Interviewer: What is the target, and where is its site?

Designer: It is a DUF4365 domain-containing protein from Nitrospiraceae. The site is a mostly helical surface, and the binder is an antibody Fv. Every structure and binding outcome here is computed, not measured.

Interviewer: The target sequence is MRSHTTHPLAAYSPDPALALRREMLVTSLFKYVAEIQEIEDGYAFKFRRSELLILRIADYIVFEDQHSPQLMFVLVSEPNDGVVWLQVRGSESEKEHIRTAYMPHKMCARPPA

The starting antibody is VH: QVQLQESGPGLVKPSETLSLTCTVSGFSFSSSVMHWVRQAPGKGLEWLGVINYDGNTLYNTPFTSRLTISVDTSKNQFSLKLSSVTAADTAVYYCARTDRGDGFHWGQGTLVTVSS VL: EIVLTQSPDFQSVTPKEKVTITCRASQSILDDLHWYQQKPDQSPKLLIKHASELQSGIPSRFSGSGSGTDFTLTINSLEAEDAATYYCQQEFSLPYTFGQGTKLEIK

Backbone model:
Amino acid sequence: MRSHTTHPLAAYSPDPALALRREMLVTSLFKYVAEIQEIEDGYAFKFRRSELLILRIADYIVFEDQHSPQLMFVLVSEPNDGVVWLQVRGSESEKEHIRTAYMPHKMCARPPA
Amino acid sequence: QVQLQESGPGLVKPSETLSLTCTVSGFSFSSSVMHWVRQAPGKGLEWLGVINYDGNTLYNTPFTSRLTISVDTSKNQFSLKLSSVTAADTAVYYCARTDRGDGFHWGQGTLVTVSS
Amino acid sequence: EIVLTQSPDFQSVTPKEKVTITCRASQSILDDLHWYQQKPDQSPKLLIKHASELQSGIPSRFSGSGSGTDFTLTINSLEAEDAATYYCQQEFSLPYTFGQGTKLEIK
């Protein structure tokens, strides 16, 4: 049984080094978000298809899996060279945290070229 | 309209601590991520570290034992301290701002010379 | 860390000619590559962001291209005021790194 000395709410907790590192990771990835869609239990973030973006999403999921274990992260690669999505899902209360954490800083994805 | 102004002592003796400030004006301080970069004379640019408004920092690995970056929100100032300096730390020191990873916007820079 | 290698280190160029400067990354950085101009005794000035986006206020004779590992800064019809050192910089992953610089001089 895992000890609850970790901070699953670490996305919520002000560990100085972790908080800034998450902020930098979120900024570096979510600047590529082309579209945001609300889904039943969270949000779906659309990316253009790129092998490197898929790898970066996976790397981000590895980070968050260790630091936001209460959230579900789903990488979706649509068929036939389709678009790529990152879904961030949680409870109803976590849905509001997801919106707050990602929308103010990340809605300004770069315009499509 | 946005201005970043570095200030510091100009001359520092070896083994002492180099201290610099960056005064910020013309934008919302609370939403900024601030970087420190240095440039040795005739050389390239070297990233030192980053700080946000809440005082959270990340440092470039070679500097983790000597570098302290801090913020004073009441004065709109970011500070850098580099301890145990040598001649290799002689450089122009810049503060810089970035928004959403859209590249750096630089202060004027201040030269610090480490000499006996 | 990601190494950026610029080419050439130095170039002497006649006004009105086209100048091409390259930057090669040691690993893919997508398009997270910025170009800066630095004149003597001045701070760096952002020219191109995200490999190809011209920064507001920069003359249209400057352009950037590339993605992945190979990037190019182009100056079409060089002006005398373009004599400077040019740096590429990656903002893909920490620590952020810069190319060694390319110095342009006017003949």
């Amino acid at each position: 049984m895992r000890s609850h000395t970790t901070h699953p709410l670490a996305a919520y907790s002000p560990d100085p080094a972790l908080a800034l590192r998450r902020e930098m990771l979120v900024t570096s990835l979510f600047k590529y978000v082309a579209e945001i869609q609300e889904i039943e239990d969270g949000y779906a973030f659309k990316f253009r298809r790129s092998e490197l973006l898929i790898l970066r999403i996976a790397d981000y999921i590895v980070f968050e899996d260790q630091h936001s274990p209460q959230l579900m992260f789903v990488l979706v690669s649509e068929p036939n060279d389709g678009v790529v999505w990152l879904q961030v899902r949680g409870s109803e209360s976590e849905k509001e945290h997801i919106r707050t954490a990602y929308m103010p800083h990340k809605m300004c994805a770069r315009p499509p070229a | 309209q946005v201005q970043l102004q570095e200030s510091g002592p100009g001359l520092v003796k070896p083994s002492e601590t180099l201290s610099l400030t960056c005064t910020v004006s013309g934008f919302s301080f609370s939403s900024s991520v601030m970087h420190w970069v240095r440039q040795a004379p005739g050389k390239g640019l070297e990233w030192l570290g980053v700080i946000n408004y809440d005082g959270n920092t990340l440092y470039n690995t070679p500097f983790t034992s000597r570098l302290t970056i801090s913020v004073d929100t009441s004065k709109n100032q970011f500070s850098l301290k580099l301890s145990s300096v040598t001649a290799a730390d002689t450089a122009v020191y810049y503060c810089a701002r970035t928004d959403r990873g859209d590249g750096f916007h630089w202060g004027q820079g201040t030269l610090v010379t480490v000499s006996s | 860390e990601i190494v950026l290698t610029q080419s050439p280190d130095f170039q002497s160029v006649t006004p009105k000619e086209k100048v091409t400067i390259t930057c090669r990354a040691s690993q893919s950085i997508l398009d997270d590559l910025h170009w800066y101009q630095q004149k003597p005794d001045q701070s760096p000035k952002l020219l191109i962001k995200h490999a190809s986006e011209l920064q507001s206020g920069i003359p249209s004779r400057f352009s950037g291209s590339g993605s992945g590992t190979d990037f190019t800064l182009t100056i079409n019809s060089l002006e005398a005021e373009d004599a400077a050192t040019y740096y590429c910089q990656q903002e893909f992953s920490l620590p952020y790194t810069f190319g060694q610089g390319t110095k342009l001089e006017i003949k």

How do we tell their residues apart?

Designer: H: marks the heavy chain, L: the light chain, and target residues have no prefix. Numbering is sequential along each chain and follows no antibody scheme. Each candidate is built on and compared with the incumbent, the best design so far.

Interviewer: L:Leu30 in CDR-L1 rests against Tyr32, Leu52 and Leu53, while L:His50 in CDR-L2 hydrogen-bonds to Arg110. What's the likely effect of L:L30R with L:H50K?

Designer: Likely a loss in binding. No reliable pose emerges, so the new contacts are unknown. Positive charges beside a hydrophobic patch and an arginine could both be unfavorable.

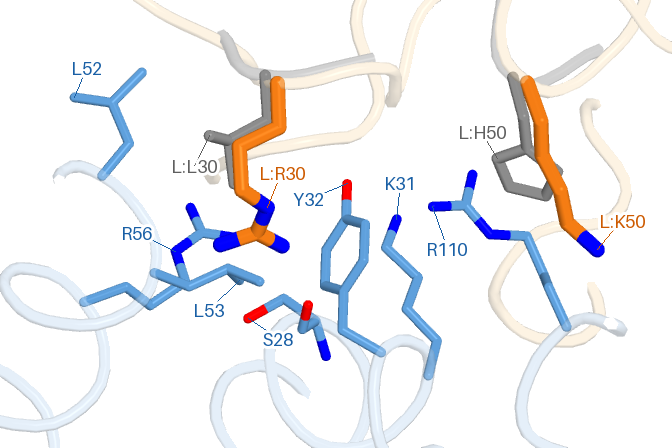
L:L30R and L:H50K overlaid on the earlier pose, with old side chains gray, new ones orange, and target residues including Tyr32, Leu52 and Arg110 blue. Only one of the repeated predictions is pictured each time, with dashes for its possible hydrogen bonds; some don't hold up in repeat predictions, and the text doesn't count them.

Interviewer: H:Asn52 in CDR-H2 touches Leu20 and hydrogen-bonds to Glu23. Is H:N52K likely to hurt the interaction?

Designer: Yes, it likely does, and the antibody's placement becomes uncertain. Lysine could pair with glutamate in principle, but may be too long to replace asparagine here.

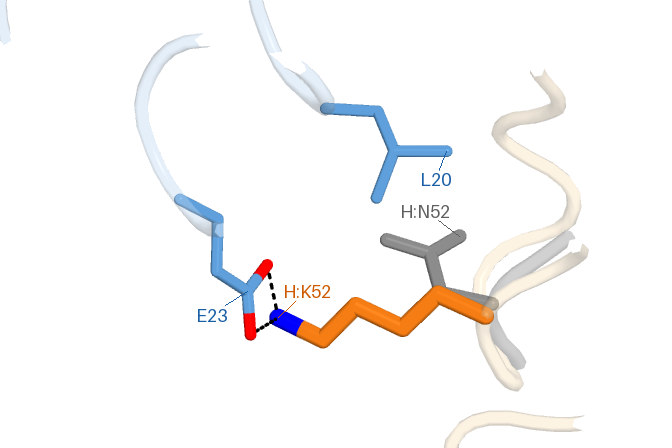
H:N52K with target Leu20 and Glu23.

Interviewer: Is H:N52S with L:L30G worth pursuing? It alters both that Glu23 partner and the leucine against Tyr32, Leu52 and Leu53.

Designer: No, it is predicted to bind worse, with no dependable pose. Serine may fall short of Glu23, and glycine has no side chain to bury. Either could be responsible.

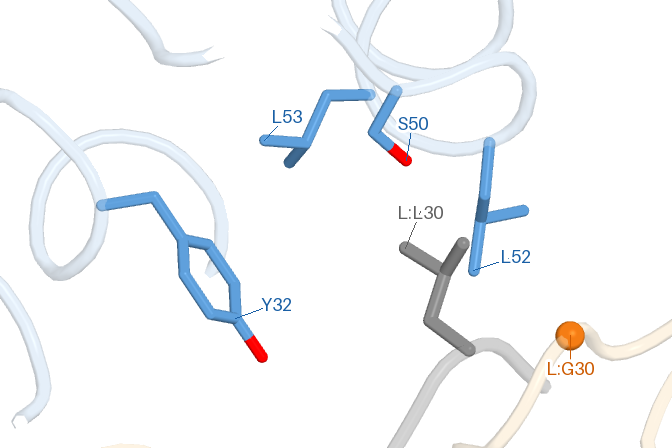
L:L30G with target Tyr32, Leu52 and Leu53.

Interviewer: L:L30S replaces the same leucine, and L:E53D shortens a CDR-L2 glutamate that grazes Arg110. A better or a worse binder?

Designer: A worse one, by prediction. The complex is too uncertain to read contacts from, though a small polar serine would plausibly cover the hydrophobic patch poorly.

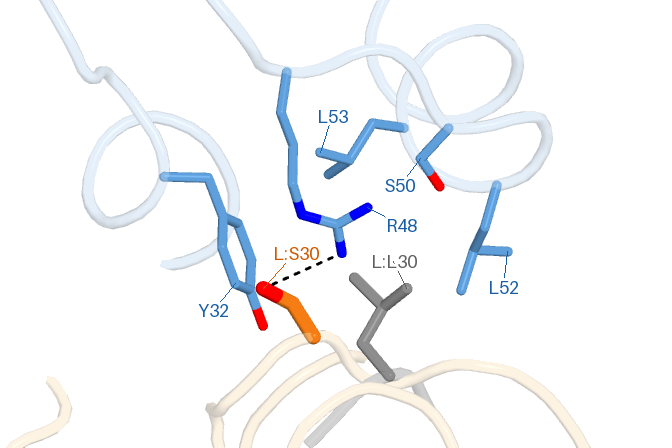
L:L30S with target Tyr32, Leu52 and Leu53.

Interviewer: H:Asn56 in CDR-H2 lies against Leu20. What should we expect from H:N56I, together with L:E53N at the edge of Arg110?

Designer: Probably weaker binding, again without a trustworthy pose. Isoleucine beside leucine sounds compatible, but the loop may need its asparagine, or the lost negative charge may matter.

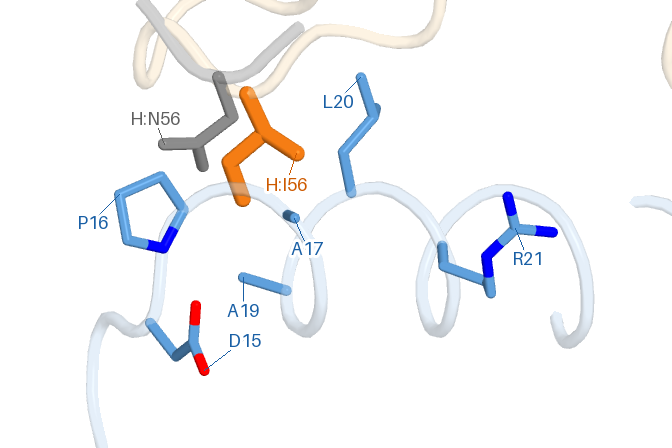
H:N56I overlaid on the earlier pose, with target Pro16, Ala17 and Leu20.

Interviewer: H:Arg100 in CDR-H3 contacts Cys108. L:Phe92 in CDR-L3 leans on Arg56 and makes a backbone hydrogen bond with it. Would H:R100N with L:F92L hurt?

Designer: No, the interaction probably stays the same. The asparagine brushes Thr27 and Lys31, and the leucine still meets Arg56, without the hydrogen bond. Neither original side chain seems essential in this setting. The starting design remains the incumbent.

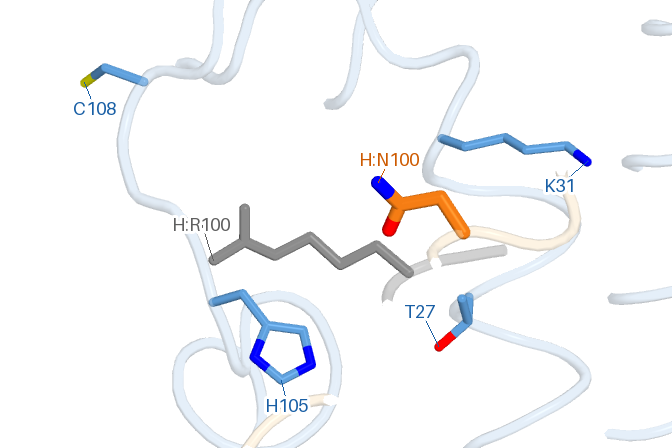
H:R100N with target Thr27, Lys31 and Cys108.

Interviewer: Is L:L30F alone worth pursuing, putting a ring where leucine meets Tyr32, Leu52 and Leu53?

Designer: Yes, it is predicted to bind better and becomes the incumbent. The pose shifts, and L:Phe30 lies against Leu55, Arg56 and Asp59. H:Val33 gains contact with Met24, while H:Arg100 reaches Thr27 and makes a backbone hydrogen bond with Lys31. In exchange, H:Leu58 leaves Leu20, L:Asp31 loses its hydrogen bond to Tyr32, and L:Asp32 its salt bridge to Lys31. The broad ring may favor a better seating of the whole antibody.

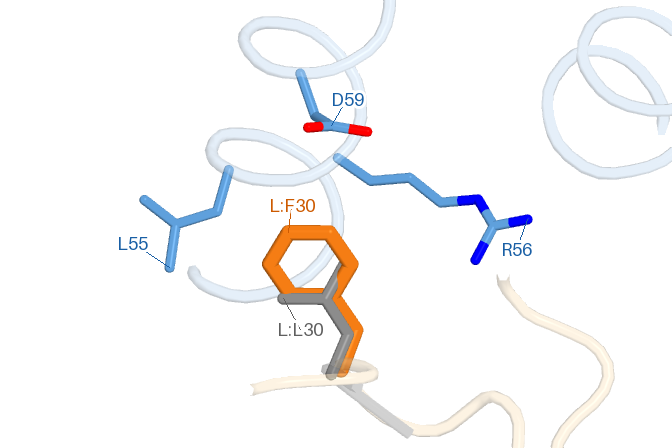
L:L30F with target Leu55, Arg56 and Asp59, the old binder overlaid on the new pose.

Interviewer: H:Asn56 now sits against Pro16. Does H:N56F make a better or a worse binder?

Designer: A far worse one in the predictions, with no credible pose. Aromatic rings often stack on proline, but both hydrophobic replacements here accompany losses, suggesting that a compact polar residue fits better.

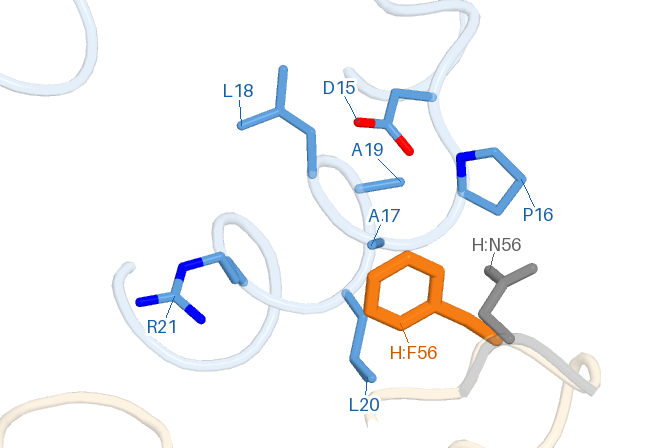
H:N56F overlaid on the earlier pose, with target Pro16, Ala17 and Leu20.

Interviewer: What's the likely effect of H:R100N alone, now that the arginine touches Thr27 and has that backbone bond with Lys31?

Designer: Likely no real change. Asparagine preserves both interactions, which may be why, and L:Phe30 picks up Leu52. The incumbent keeps its arginine.

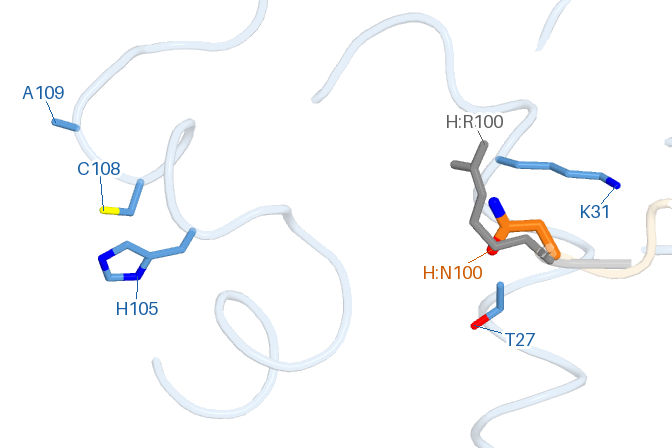
H:R100N with target Thr27, Lys31 and His105.

Interviewer: In CDR-L3, L:Ser93 has no consistent partner, and L:Leu94 rests on Arg21 and Met24. Is L:S93D with L:L94T likely to do harm?

Designer: No, it should actually help, and both substitutions are carried forward. L:Asp93 forms a salt bridge with Arg21, while L:Thr94 only skims Met24. The charge pair may outweigh the lost packing, but neither substitution is assessed alone.

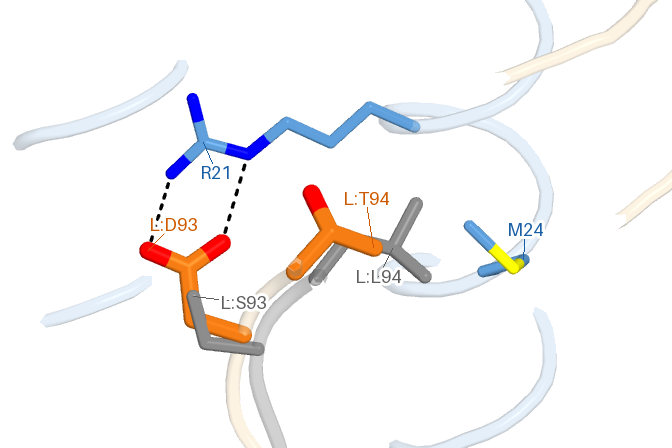
L:S93D and L:L94T with target Arg21 and Met24.

Interviewer: H:Thr57 in CDR-H2 makes only glancing contact with Ala17 and Leu20. Is H:T57A worth pursuing?

Designer: Yes, computed binding improves, so it joins the incumbent. Alanine touches the same residues just as lightly, and H:Asp54 comes close to Glu23, a potentially repulsive pairing. The contacts don't explain this gain.

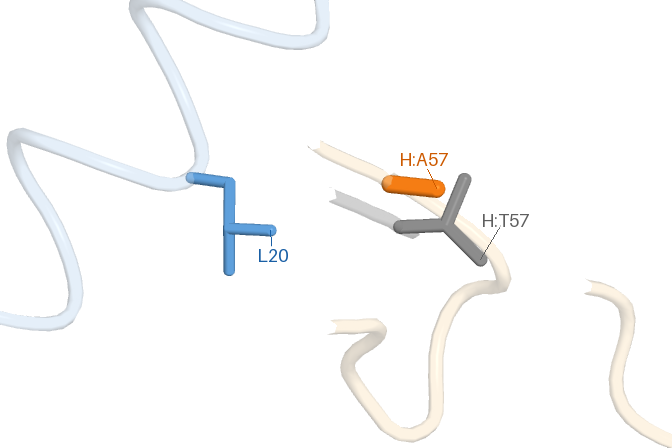
H:T57A with target Leu20.

Interviewer: H:A57F enlarges that lightly touching alanine, and L:H50M replaces a histidine now hydrogen-bonded to Lys31. Better or worse?

Designer: Predicted binding is far worse. The pose moves, with H:Phe57 only grazing Arg2, Ala17 and Leu20, and L:Met50 brushing Lys31, Tyr32, Arg56 and Arg110. H:Asp102 and L:Glu53 gain salt bridges to Arg110 and H:Asp54 leaves Glu23, but H:Val33 loses Met24. The added bulk or the missing histidine bond may cost more than the new charge pairs return.

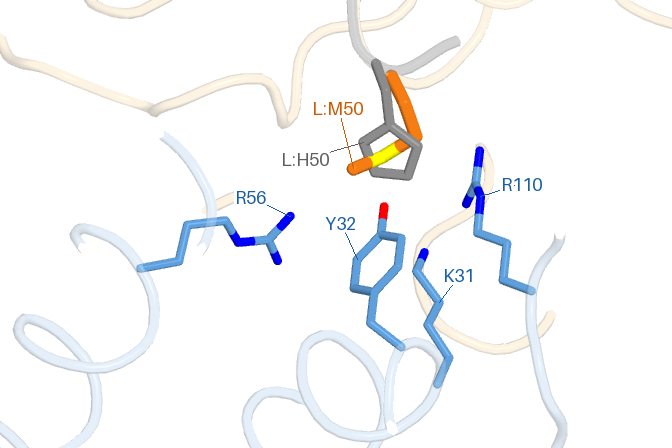
L:H50M with target Lys31, Tyr32, Arg56 and Arg110.

Interviewer: H:Ser31 in CDR-H1 just reaches His105 and Lys106. H:Arg100 now lies along both Thr27 and Lys31, keeping its backbone bond. What's the likely effect of H:S31G with H:R100G?

Designer: Likely a loss. H:Gly31 skims Glu23 and Thr27, and H:Gly100 retains only the backbone bond. Lost packing or floppier loops could account for it, even though H:Asp54 moves away from Glu23.

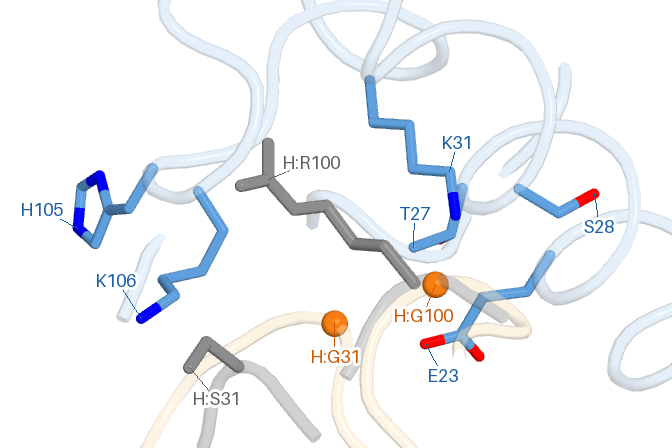
H:S31G and H:R100G with target Glu23, Thr27, Lys31, His105 and Lys106.

Interviewer: With the arginine against both Thr27 and Lys31, would H:R100N hurt this incumbent?

Designer: Yes, here it likely does. Asparagine keeps Thr27 and the backbone bond but gives up the packing against Lys31, and separating H:Asp54 from Glu23 doesn't compensate. The earlier incumbents lacked that packing, which may be why they tolerated asparagine. A substitution's effect can depend on the design that receives it.

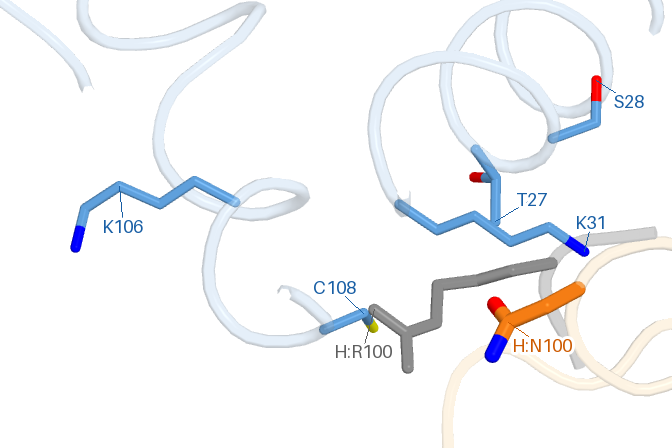
H:R100N with target Thr27, Ser28 and Lys31.

Interviewer: H:Tyr53 in CDR-H2 has no stable target contact, while L:Phe30 covers Leu55, Arg56 and Asp59. Is H:Y53L with L:F30A worth pursuing?

Designer: No, it is expected to bind far worse, and no convincing pose remains. Losing the ring is a plausible cause, since every candidate with a small residue there fares poorly. Each also carries another substitution, though, and the tyrosine might support its own loop.

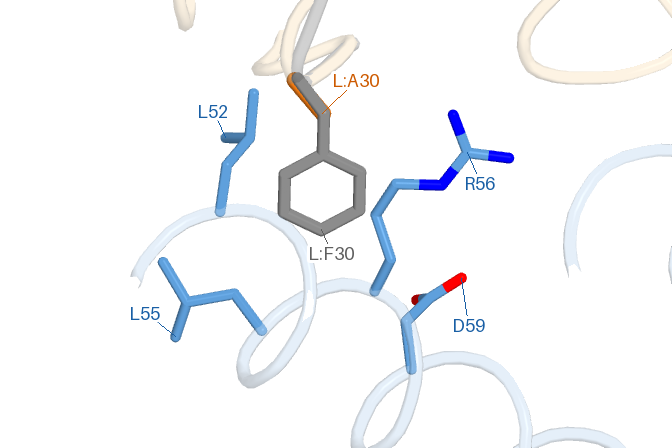
L:F30A overlaid on the earlier pose, with target Leu52, Leu55, Arg56 and Asp59.

Interviewer: H:Leu58 in CDR-H2 nestles against Ala17, Leu20 and Arg21. Does H:L58Y give a better or a worse binder?

Designer: A much worse one, as modelled. Tyrosine makes only faint contact with Ala17 and Leu20 and loses Arg21, although H:Asn52 fits more closely against Glu23. The long, flat side chain probably cannot settle where branched leucine does.

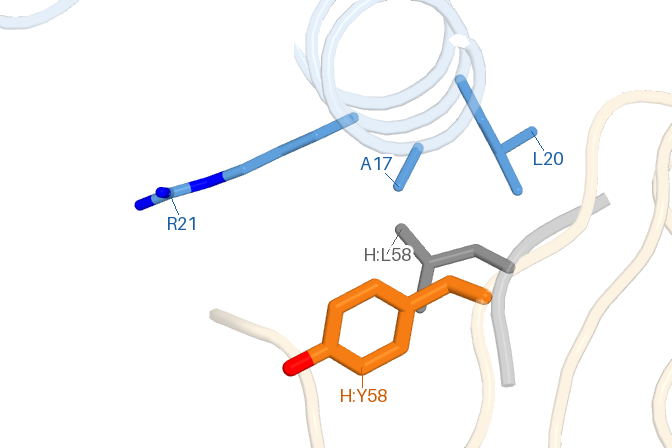
H:L58Y with target Ala17, Leu20 and Arg21.

Interviewer: Which design comes out best overall?

Designer: The one carrying H:T57A, L:L30F, L:S93D and L:L94T. Its predicted binding is far better than the starting antibody's, with moderate confidence in the interface. Its sequence is VH: QVQLQESGPGLVKPSETLSLTCTVSGFSFSSSVMHWVRQAPGKGLEWLGVINYDGNALYNTPFTSRLTISVDTSKNQFSLKLSSVTAADTAVYYCARTDRGDGFHWGQGTLVTVSS VL: EIVLTQSPDFQSVTPKEKVTITCRASQSIFDDLHWYQQKPDQSPKLLIKHASELQSGIPSRFSGSGSGTDFTLTINSLEAEDAATYYCQQEFDTPYTFGQGTKLEIK

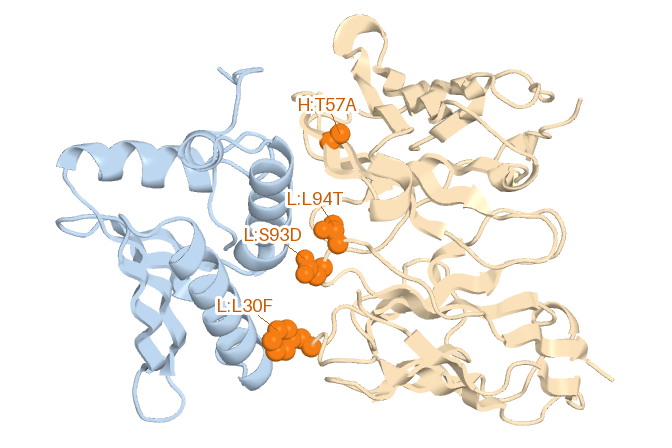
The whole final complex, with the target pale blue, the binder pale orange, and side chains that differ from the start as orange spheres.

Interviewer: So what does this target want from a binder?

Designer: The predictions favor well-fitted hydrophobic contacts in two areas. One takes an aromatic ring, L:Phe30, against Leu55, Arg56 and Asp59. The other takes aliphatic side chains, with H:Leu58 on Ala17, Leu20 and Arg21, and H:Val33 and H:Val50 on Met24.

Around these, the favored design meets basic residues with acids: L:Asp93 pairs with Arg21, L:Asp31 and L:Asp32 with Arg56, and H:Asp102 with Lys31. L:Asp93 is supported only alongside L:Thr94, and the case for the other acids and the valines rests on modelled contacts alone. The predictions also favor compact polar residues at H:Asn52 and H:Asn56, a hydrogen-bond partner for Lys31 at L:His50, a small H:Ala57, and the long H:Arg100 once it lies along Lys31.

They argue against aromatic replacements for H:Asn56 or H:Leu58, and against lysine in place of H:Asn52. Less certainly, because those substitutions come in pairs, they discourage a small or charged residue in place of L:Phe30, replacing L:His50, and enlarging H:Ala57.